Student: The target is a LytTr DNA-binding domain-containing protein from Dyadobacter: MTTTINHTFPSAVRRTRKKRRNVITVHMATRVFYLEAHEITHMRGEGNYTYVHTTLGKKYLISKTMKTLQKILDAGYLRIHKSFMINPDHVVSRLACGKVLMSCGAQILIARRRIRETDQNLTTEYLGAG

The starting design is an 86-residue minibinder: MMSREEAREFLKRVAGMSPREAFRAKRRELEKVAGRRIGPLEPYDPHSARLARYLRRQARRNPDAAVEVALRMLEAFRRAVEELEQ

Modelled complex:
Amino acid sequence: MTTTINHTFPSAVRRTRKKRRNVITVHMATRVFYLEAHEITHMRGEGNYTYVHTTLGKKYLISKTMKTLQKILDAGYLRIHKSFMINPDHVVSRLACGKVLMSCGAQILIARRRIRETDQNLTTEYLGAG
Amino acid sequence: MMSREEAREFLKRVAGMSPREAFRAKRRELEKVAGRRIGPLEPYDPHSARLARYLRRQARRNPDAAVEVALRMLEAFRRAVEELEQ
């Protein structure tokens, strides 16, 4: 087999395409289940814990920081406030009042100093690598 | 409120569109559901382009889940419009 199966050449595929780590484990009192990165709309940090919000409007408390979860999920989440990271794939609209509307219904304020960066990142047509 | 069938048809249309087209279609569909024009969220609200691409991928992989997300998204948008313009 001498085809391009040894795809060592396409650096973009290897480095910038899709995230590899994209699942976290949620431990509940009676069960364990997984959340994939695409199912998460946003996260709210609270001390050493994070509330993870899903596309179906559920909220889970996880004993990891937002920074740690961002590394595990590797999904191009954006920090728009000291206490919030969002999944830009789930932004419905940037509201005139300075909030982002998420597909789950949450409205999250963009910190003043992050407005320009956030708007730039949200308007970039492709953010697949993150 | 948009019905499940209407959401499914919307997803089929969006799946065949560019991100810009999908954003405009989404806005128009939401204006019909809300029964009013949607204010200063335009003239450039490209933020939903990624959500349209996400819904296209999900519609292919897990259609029922995609419908649920679309319904929540449309309801979220409708409520936000009501809050901003009422």

How does it sit on the target?

Tutor: Every structure and binding change here comes from a computer model, with nothing measured. Binder helix 3 lays Arg50, Leu51 and Tyr54 along the target's Pro88 to Val92 stretch, with Tyr54 also reaching target His38. Helix 4 covers target Val92, Leu101 and Ser103 using Met73, Phe77 and Ala80. The loop before helix 3 meets target Ser93, Arg94 and Ala96.

Student: Binder Tyr44, in that loop, has no steady contact, while Met73 rests on target Val92 and shares a backbone hydrogen bond with Ser103. Is Y44L with M73A a gain-of-affinity pair?

Tutor: Yes, predicted affinity improves, and this becomes the working design. Ala73 keeps the bond and packs against target Ser103, while binder Ala76 gains contact with target Leu101. A smaller side chain may let helix 4 settle closer, though neither substitution is tested alone.

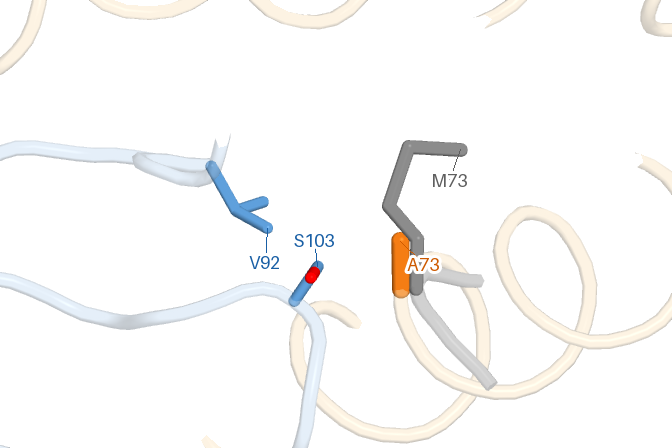
M73A beside target Val92 and Ser103, with the old side chain gray, the new one orange and target residues blue. In every panel, a dashed line is a polar contact in that particular model; the text counts only contacts that most of the models share.

Student: Tyr54 hydrogen-bonds to target His38 and leans on it and His90. In the binder loop, Leu41 grazes the target and Glu42 has no steady partner. Does the L41A, E42G, Y54R variant lose affinity?

Tutor: Yes, a large loss is predicted. Arg54 lies against target His38 and Asp89 but lacks the hydrogen bond. A flexible, charged chain probably replaces the ring poorly beside those histidines.

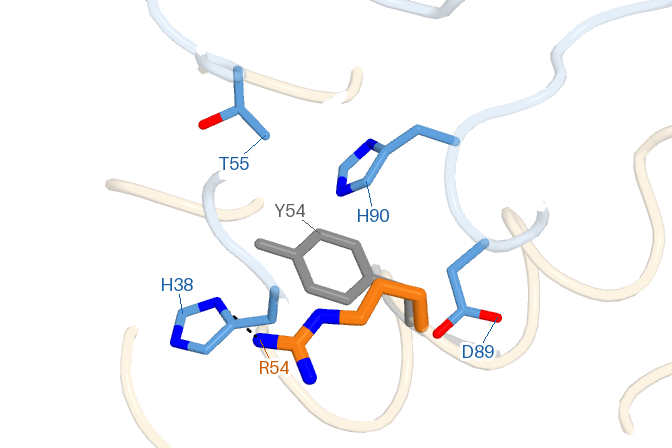
Y54R with target His38, Asp89 and His90.

Student: Arg50 touches target Pro88, bonds to the Asn121 backbone and forms a salt bridge with Glu125. Binder Pro43 makes no lasting contact. What's the binding outcome of P43T with R50Q?

Tutor: A large predicted reduction. The model cannot place this candidate reliably, so contacts offer no explanation, though losing arginine's charge is one possibility.

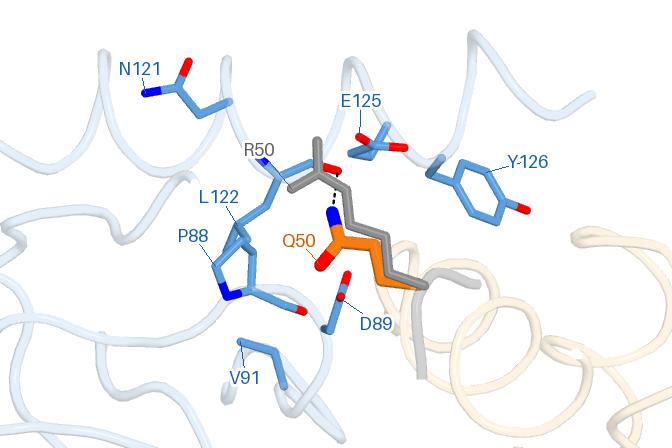
R50Q with target Pro88, Asn121 and Glu125.

Student: Can E42W, P43Q and R50Y, replacing that arginine and two unengaged loop residues, out-bind the working design?

Tutor: No, it is predicted to fall far short. Tyr50 still reaches target Pro88 and Asn121, but cannot form a salt bridge, and the binder shifts. The new loop residues only skim the surface. Either the lost charge or the added bulk could be responsible.

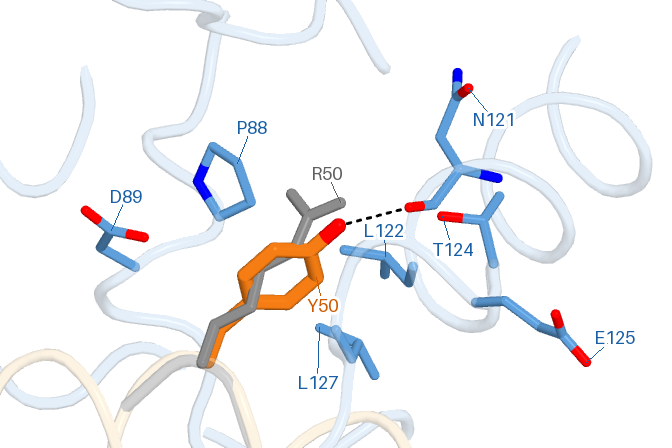
R50Y with target Pro88, Asn121 and Leu122.

Student: Arg53 in helix 3 also pairs with target Glu125. Is R53H, alongside E42D in the loop, a gain-of-affinity change?

Tutor: No, it reduces predicted affinity. Neither new residue holds the target, and binder Pro46 loses target Thr123 and Tyr126. Histidine, shorter and mostly neutral, is probably a poor partner for the glutamate.

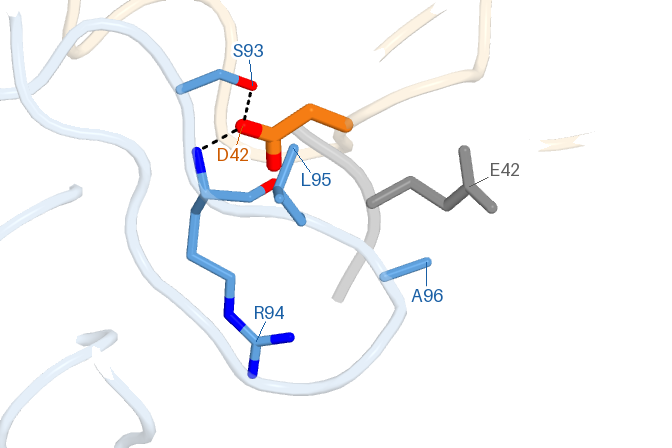
E42D near target Ser93, Arg94, Leu95 and Ala96.

Student: Phe23 in helix 2 has no steady contact, unlike Arg50 with its salt bridge. Does the F23V, R50N variant lose affinity?

Tutor: Yes, modelled affinity drops. Asn50 only brushes the target, and binder Arg53 also loses its bridge to target Glu125. All three Arg50 replacements fare worse, suggesting that length and positive charge matter, although each comes with other substitutions.

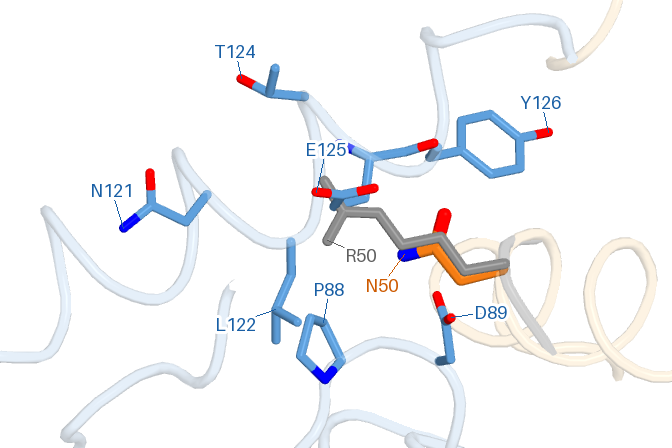
R50N with target Pro88, Asp89 and Glu125.

Student: Loop residue His47 sits against target Arg94, Leu122 and Thr123. Leu11 in helix 1 and Lys26 in helix 2 currently hold nothing on the target. What's the outcome of L11M, K26T and H47N?

Tutor: A predicted improvement, and all three carry forward. Asn47 keeps only target Leu122, Met11 and Thr26 make no steady contact, and binder Arg53 gains a salt bridge with target Asp89. That bridge may help, but the contacts don't clearly explain the gain.

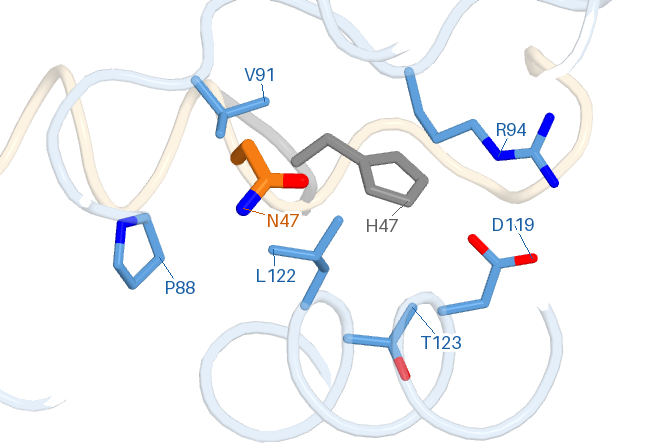
H47N with target Arg94, Leu122 and Thr123.

Student: Ala73 nestles against target Ser103, while binder Leu41 is now unengaged. Can L41Q with A73N out-bind the working design?

Tutor: No, it falls far short in the prediction, with no dependable binding arrangement. A polar amide may be costly to bury where the two backbones meet.

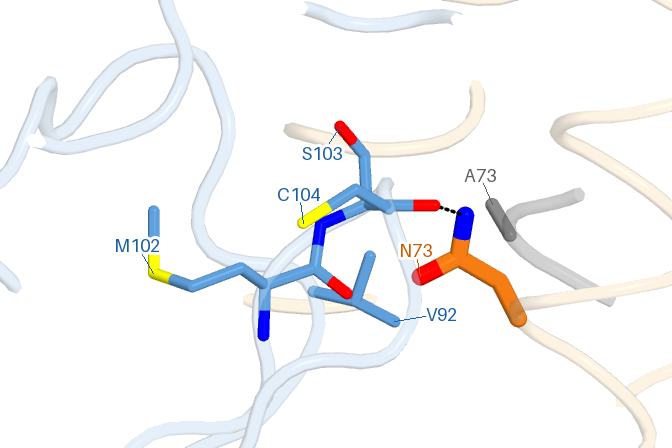
A73N with target Val92 and Ser103.

Student: Tyr54 holds target His38 and His90, binder Pro43 grazes target Arg94, and binder Ala80 lightly meets target Leu101 and Gln107. Do P43W, Y54Q and A80V bring a gain in affinity?

Tutor: No, computed affinity falls sharply, and the binder's placement is uncertain. Losing the tyrosine is a plausible cause, but so is extra bulk at either other position.

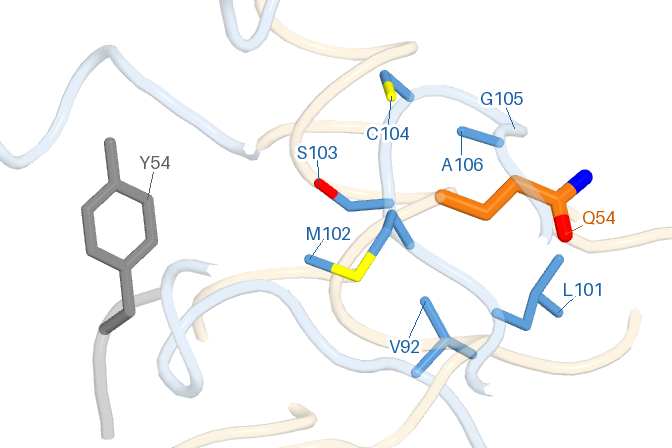
The Y54Q variant laid onto the earlier pose, with target Val92, Leu101 and Ser103.

Student: Ala76 in helix 4 rests on target Leu101. Does A76E, with P43Q at the loop's glancing contact, lose affinity?

Tutor: Yes, heavily, according to the model, which finds no convincing complex. Glutamate would put a charge against a hydrophobic leucine, probably shedding water with nothing to compensate.

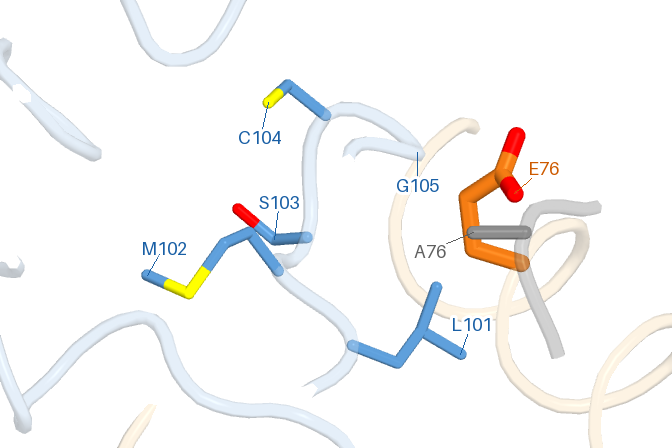
A76E with target Leu101, Met102 and Ser103.

Student: Phe77 covers target Val92, Ser93 and Leu101. Binder Ala73 adjoins target Ser103, and binder Pro46 skims target Tyr126. What's the outcome of P46N, A73N and F77L?

Tutor: A steep reduction in predicted binding, without a trustworthy structure. Both candidates carrying Asn73 behave this way, though a smaller side chain at 77 could also leave the hydrophobic patch less covered.

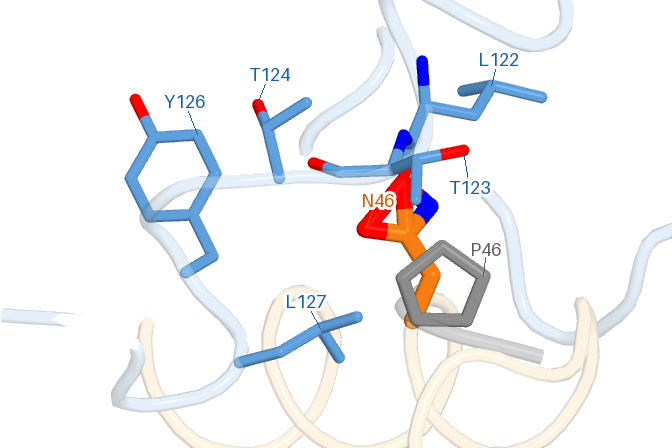
P46N with target Thr123 and Tyr126.

Student: Gln58 in helix 3 only just reaches target His38, much as binder Ala80 does target Leu101. Can Q58N with A80L out-bind the working design?

Tutor: No, it is expected to bind far more weakly, and no reliable placement emerges. Both candidates that enlarge Ala80 do badly, hinting that there is little room despite its light contact.

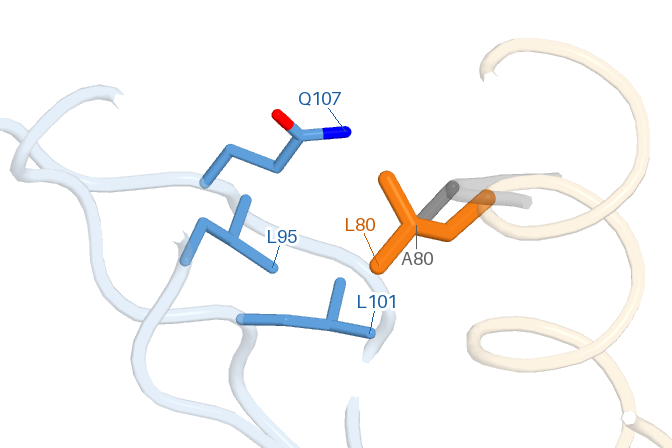
A80L with target Leu95, Leu101 and Gln107.

Student: In helix 4, Glu83 hydrogen-bonds to target Gln107 and Ala76 lies on target Leu101. Arg20 in helix 2 grazes target Gly130. Is R20A, A76K, E83K a gain-of-affinity combination?

Tutor: No, it greatly reduces predicted affinity and leaves the complex unresolved. Candidates with either charge at 76 suffer, which suggests a need for something small and nonpolar. Reversing the charge at 83 may contribute.

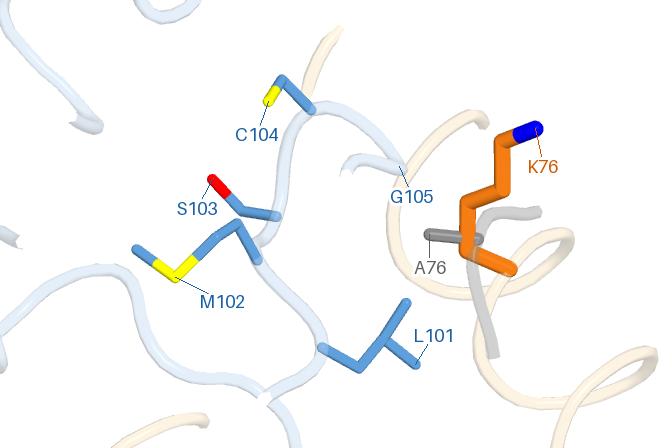
A76K with target Leu101, Met102 and Ser103.

Student: Loop residue Asp45 brushes target Val92, Ser93 and Arg94, and Ala65 in helix 4 has no steady partner. Does the D45N, A65L variant lose affinity?

Tutor: No, it gains predicted affinity and becomes the working design. The Asn45 backbone hydrogen-bonds to target Ser93, and Leu65 reaches target Leu56, although binder Arg53 loses its bridge to target Asp89. Added hydrophobic contact, a better-seated loop or both could explain it.

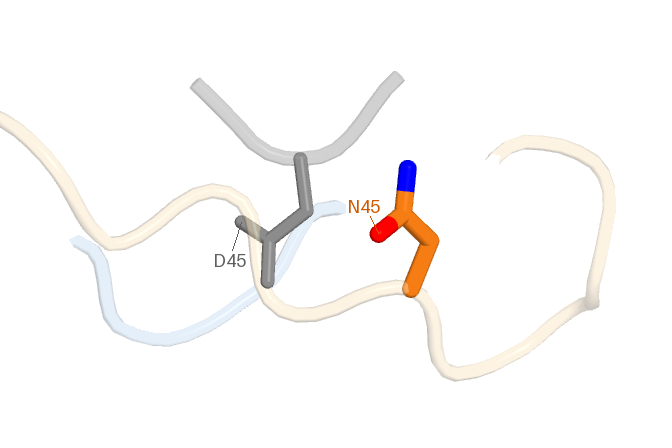
D45N, with the old binder laid onto the new pose and no target residue close enough to draw.

Student: Leu30 in helix 2 touches target Val92, binder Arg53 is now free, and Tyr54 hydrogen-bonds to both the backbone and side chain of target His38. What's the outcome of L30Y, R53L and Y54Q?

Tutor: A large computed reduction. Tyr30 keeps target Val92 and Leu53 finds target Tyr126, but Gln54 hardly engages. Binder Gln58 picks up a bond to target His38, apparently too little to replace the tyrosine's contribution.

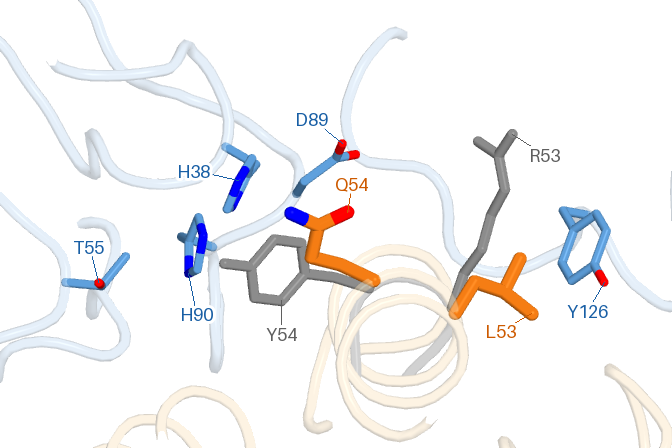
Y54Q and R53L with target His38, His90 and Tyr126.

Student: Can Y54N with A73Q, altering the contacts with target His38 and Ser103 together, out-bind the working design?

Tutor: No, the prediction puts it far behind, with no credible docking. Asparagine probably lacks the ring's reach. Methionine fits at 73 in the starting design, so glutamine's polarity is a likelier problem than its size.

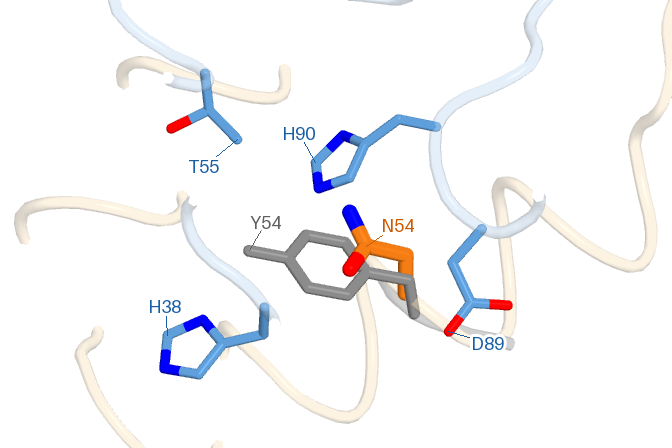
Y54N with target His38, Asp89 and His90.

Student: Are the small replacements Y54A and A73S, at those same contacts, gain-of-affinity substitutions?

Tutor: No, together they sharply reduce modelled affinity. Ala54 retains only target Asp89, Ser73 loses the backbone bond to target Ser103, and binder packing on target Val92 and Leu101 thins. The hydrophobic centre seems to loosen, despite new hydrogen bonds elsewhere.

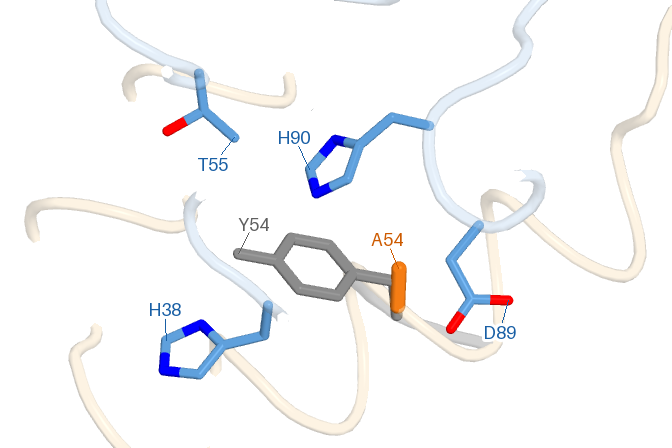
Y54A with target His38, Asp89 and His90.

Student: Leu44 and Asn45 both bond to target Ser93 through their backbones, and binder Gln58 grazes target His38. Does the L44S, N45L, Q58N variant lose affinity?

Tutor: Yes, the predicted loss is large. Both bonds disappear, the binder shifts, and the loop's backbone bonds to target Val92 and Ala96 go too. These side chains may set the loop's shape even though its backbone makes the contacts.

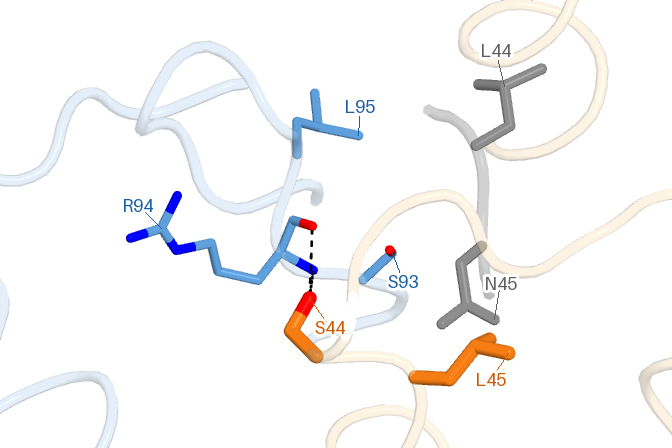
L44S and N45L with target Ser93, Arg94 and Leu95, the old binder laid onto the new pose.

Student: Leu51 presses on target Val92, near binder Tyr54 and its two bonds to target His38. What's the outcome of L51A with Y54F?

Tutor: A large reduction in expected binding, with no well-defined complex. Phenylalanine keeps the ring but lacks the hydrogen-bonding hydroxyl, and alanine offers less hydrophobic surface. Either loss could account for it.

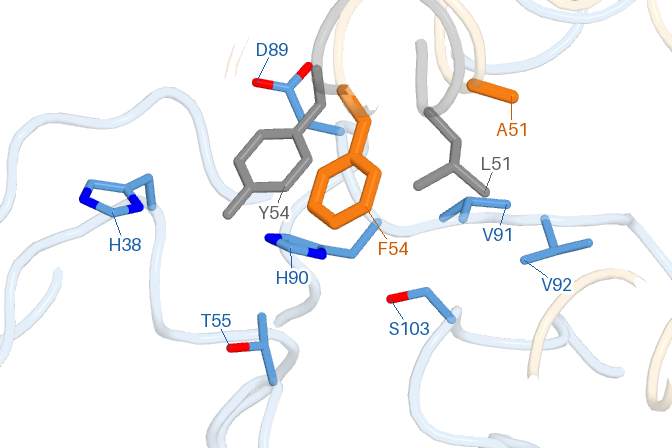
Y54F and L51A with target His38, His90 and Val92.

Student: Which design comes out best overall?

Tutor: The one carrying L11M, K26T, Y44L, D45N, H47N, A65L and M73A. It has a confidently modelled interface and is predicted to bind far better than the start: MMSREEAREFMKRVAGMSPREAFRATRRELEKVAGRRIGPLEPLNPNSARLARYLRRQARRNPDLAVEVALRALEAFRRAVEELEQ

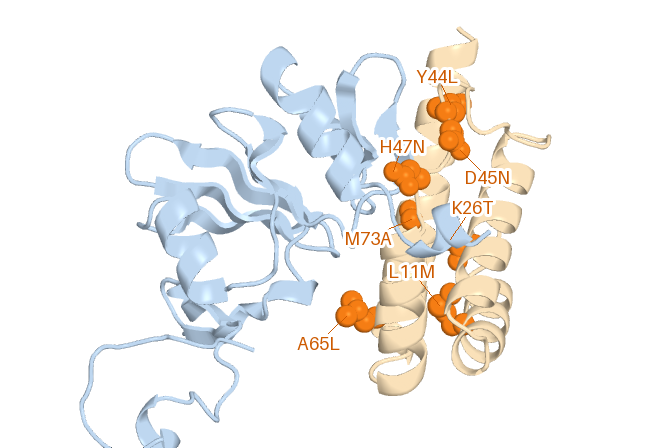
The final complex, with the target pale blue, the binder pale orange and side chains that differ from the start as orange spheres.

Student: So what does this target want from a binder?

Tutor: Substitutions always come in groups here, so preferences at single positions are inferences. In helix 3, the predictions favor Tyr54, with its ring and hydroxyl against target His38, and a long, positive Arg50, which ends up paired with target Asp89, as does binder Arg57.

They favor hydrophobic cover from binder Leu30, Leu51 and Phe77 over target Val92, and from binder Leu65 over target Leu56. Alanines at binder positions 73, 76 and 80 appear to let helix 4 lie close to target Leu101 and Ser103. The loop does best with Leu44, Asn45 and Asn47, its backbone bonding to target Val92, Ser93 and Ala96.

The predictions argue against replacing the binder's Tyr54 or Arg50, putting polar groups at 73, charge at 76 or bulk at 80, and disturbing that loop's backbone bonds.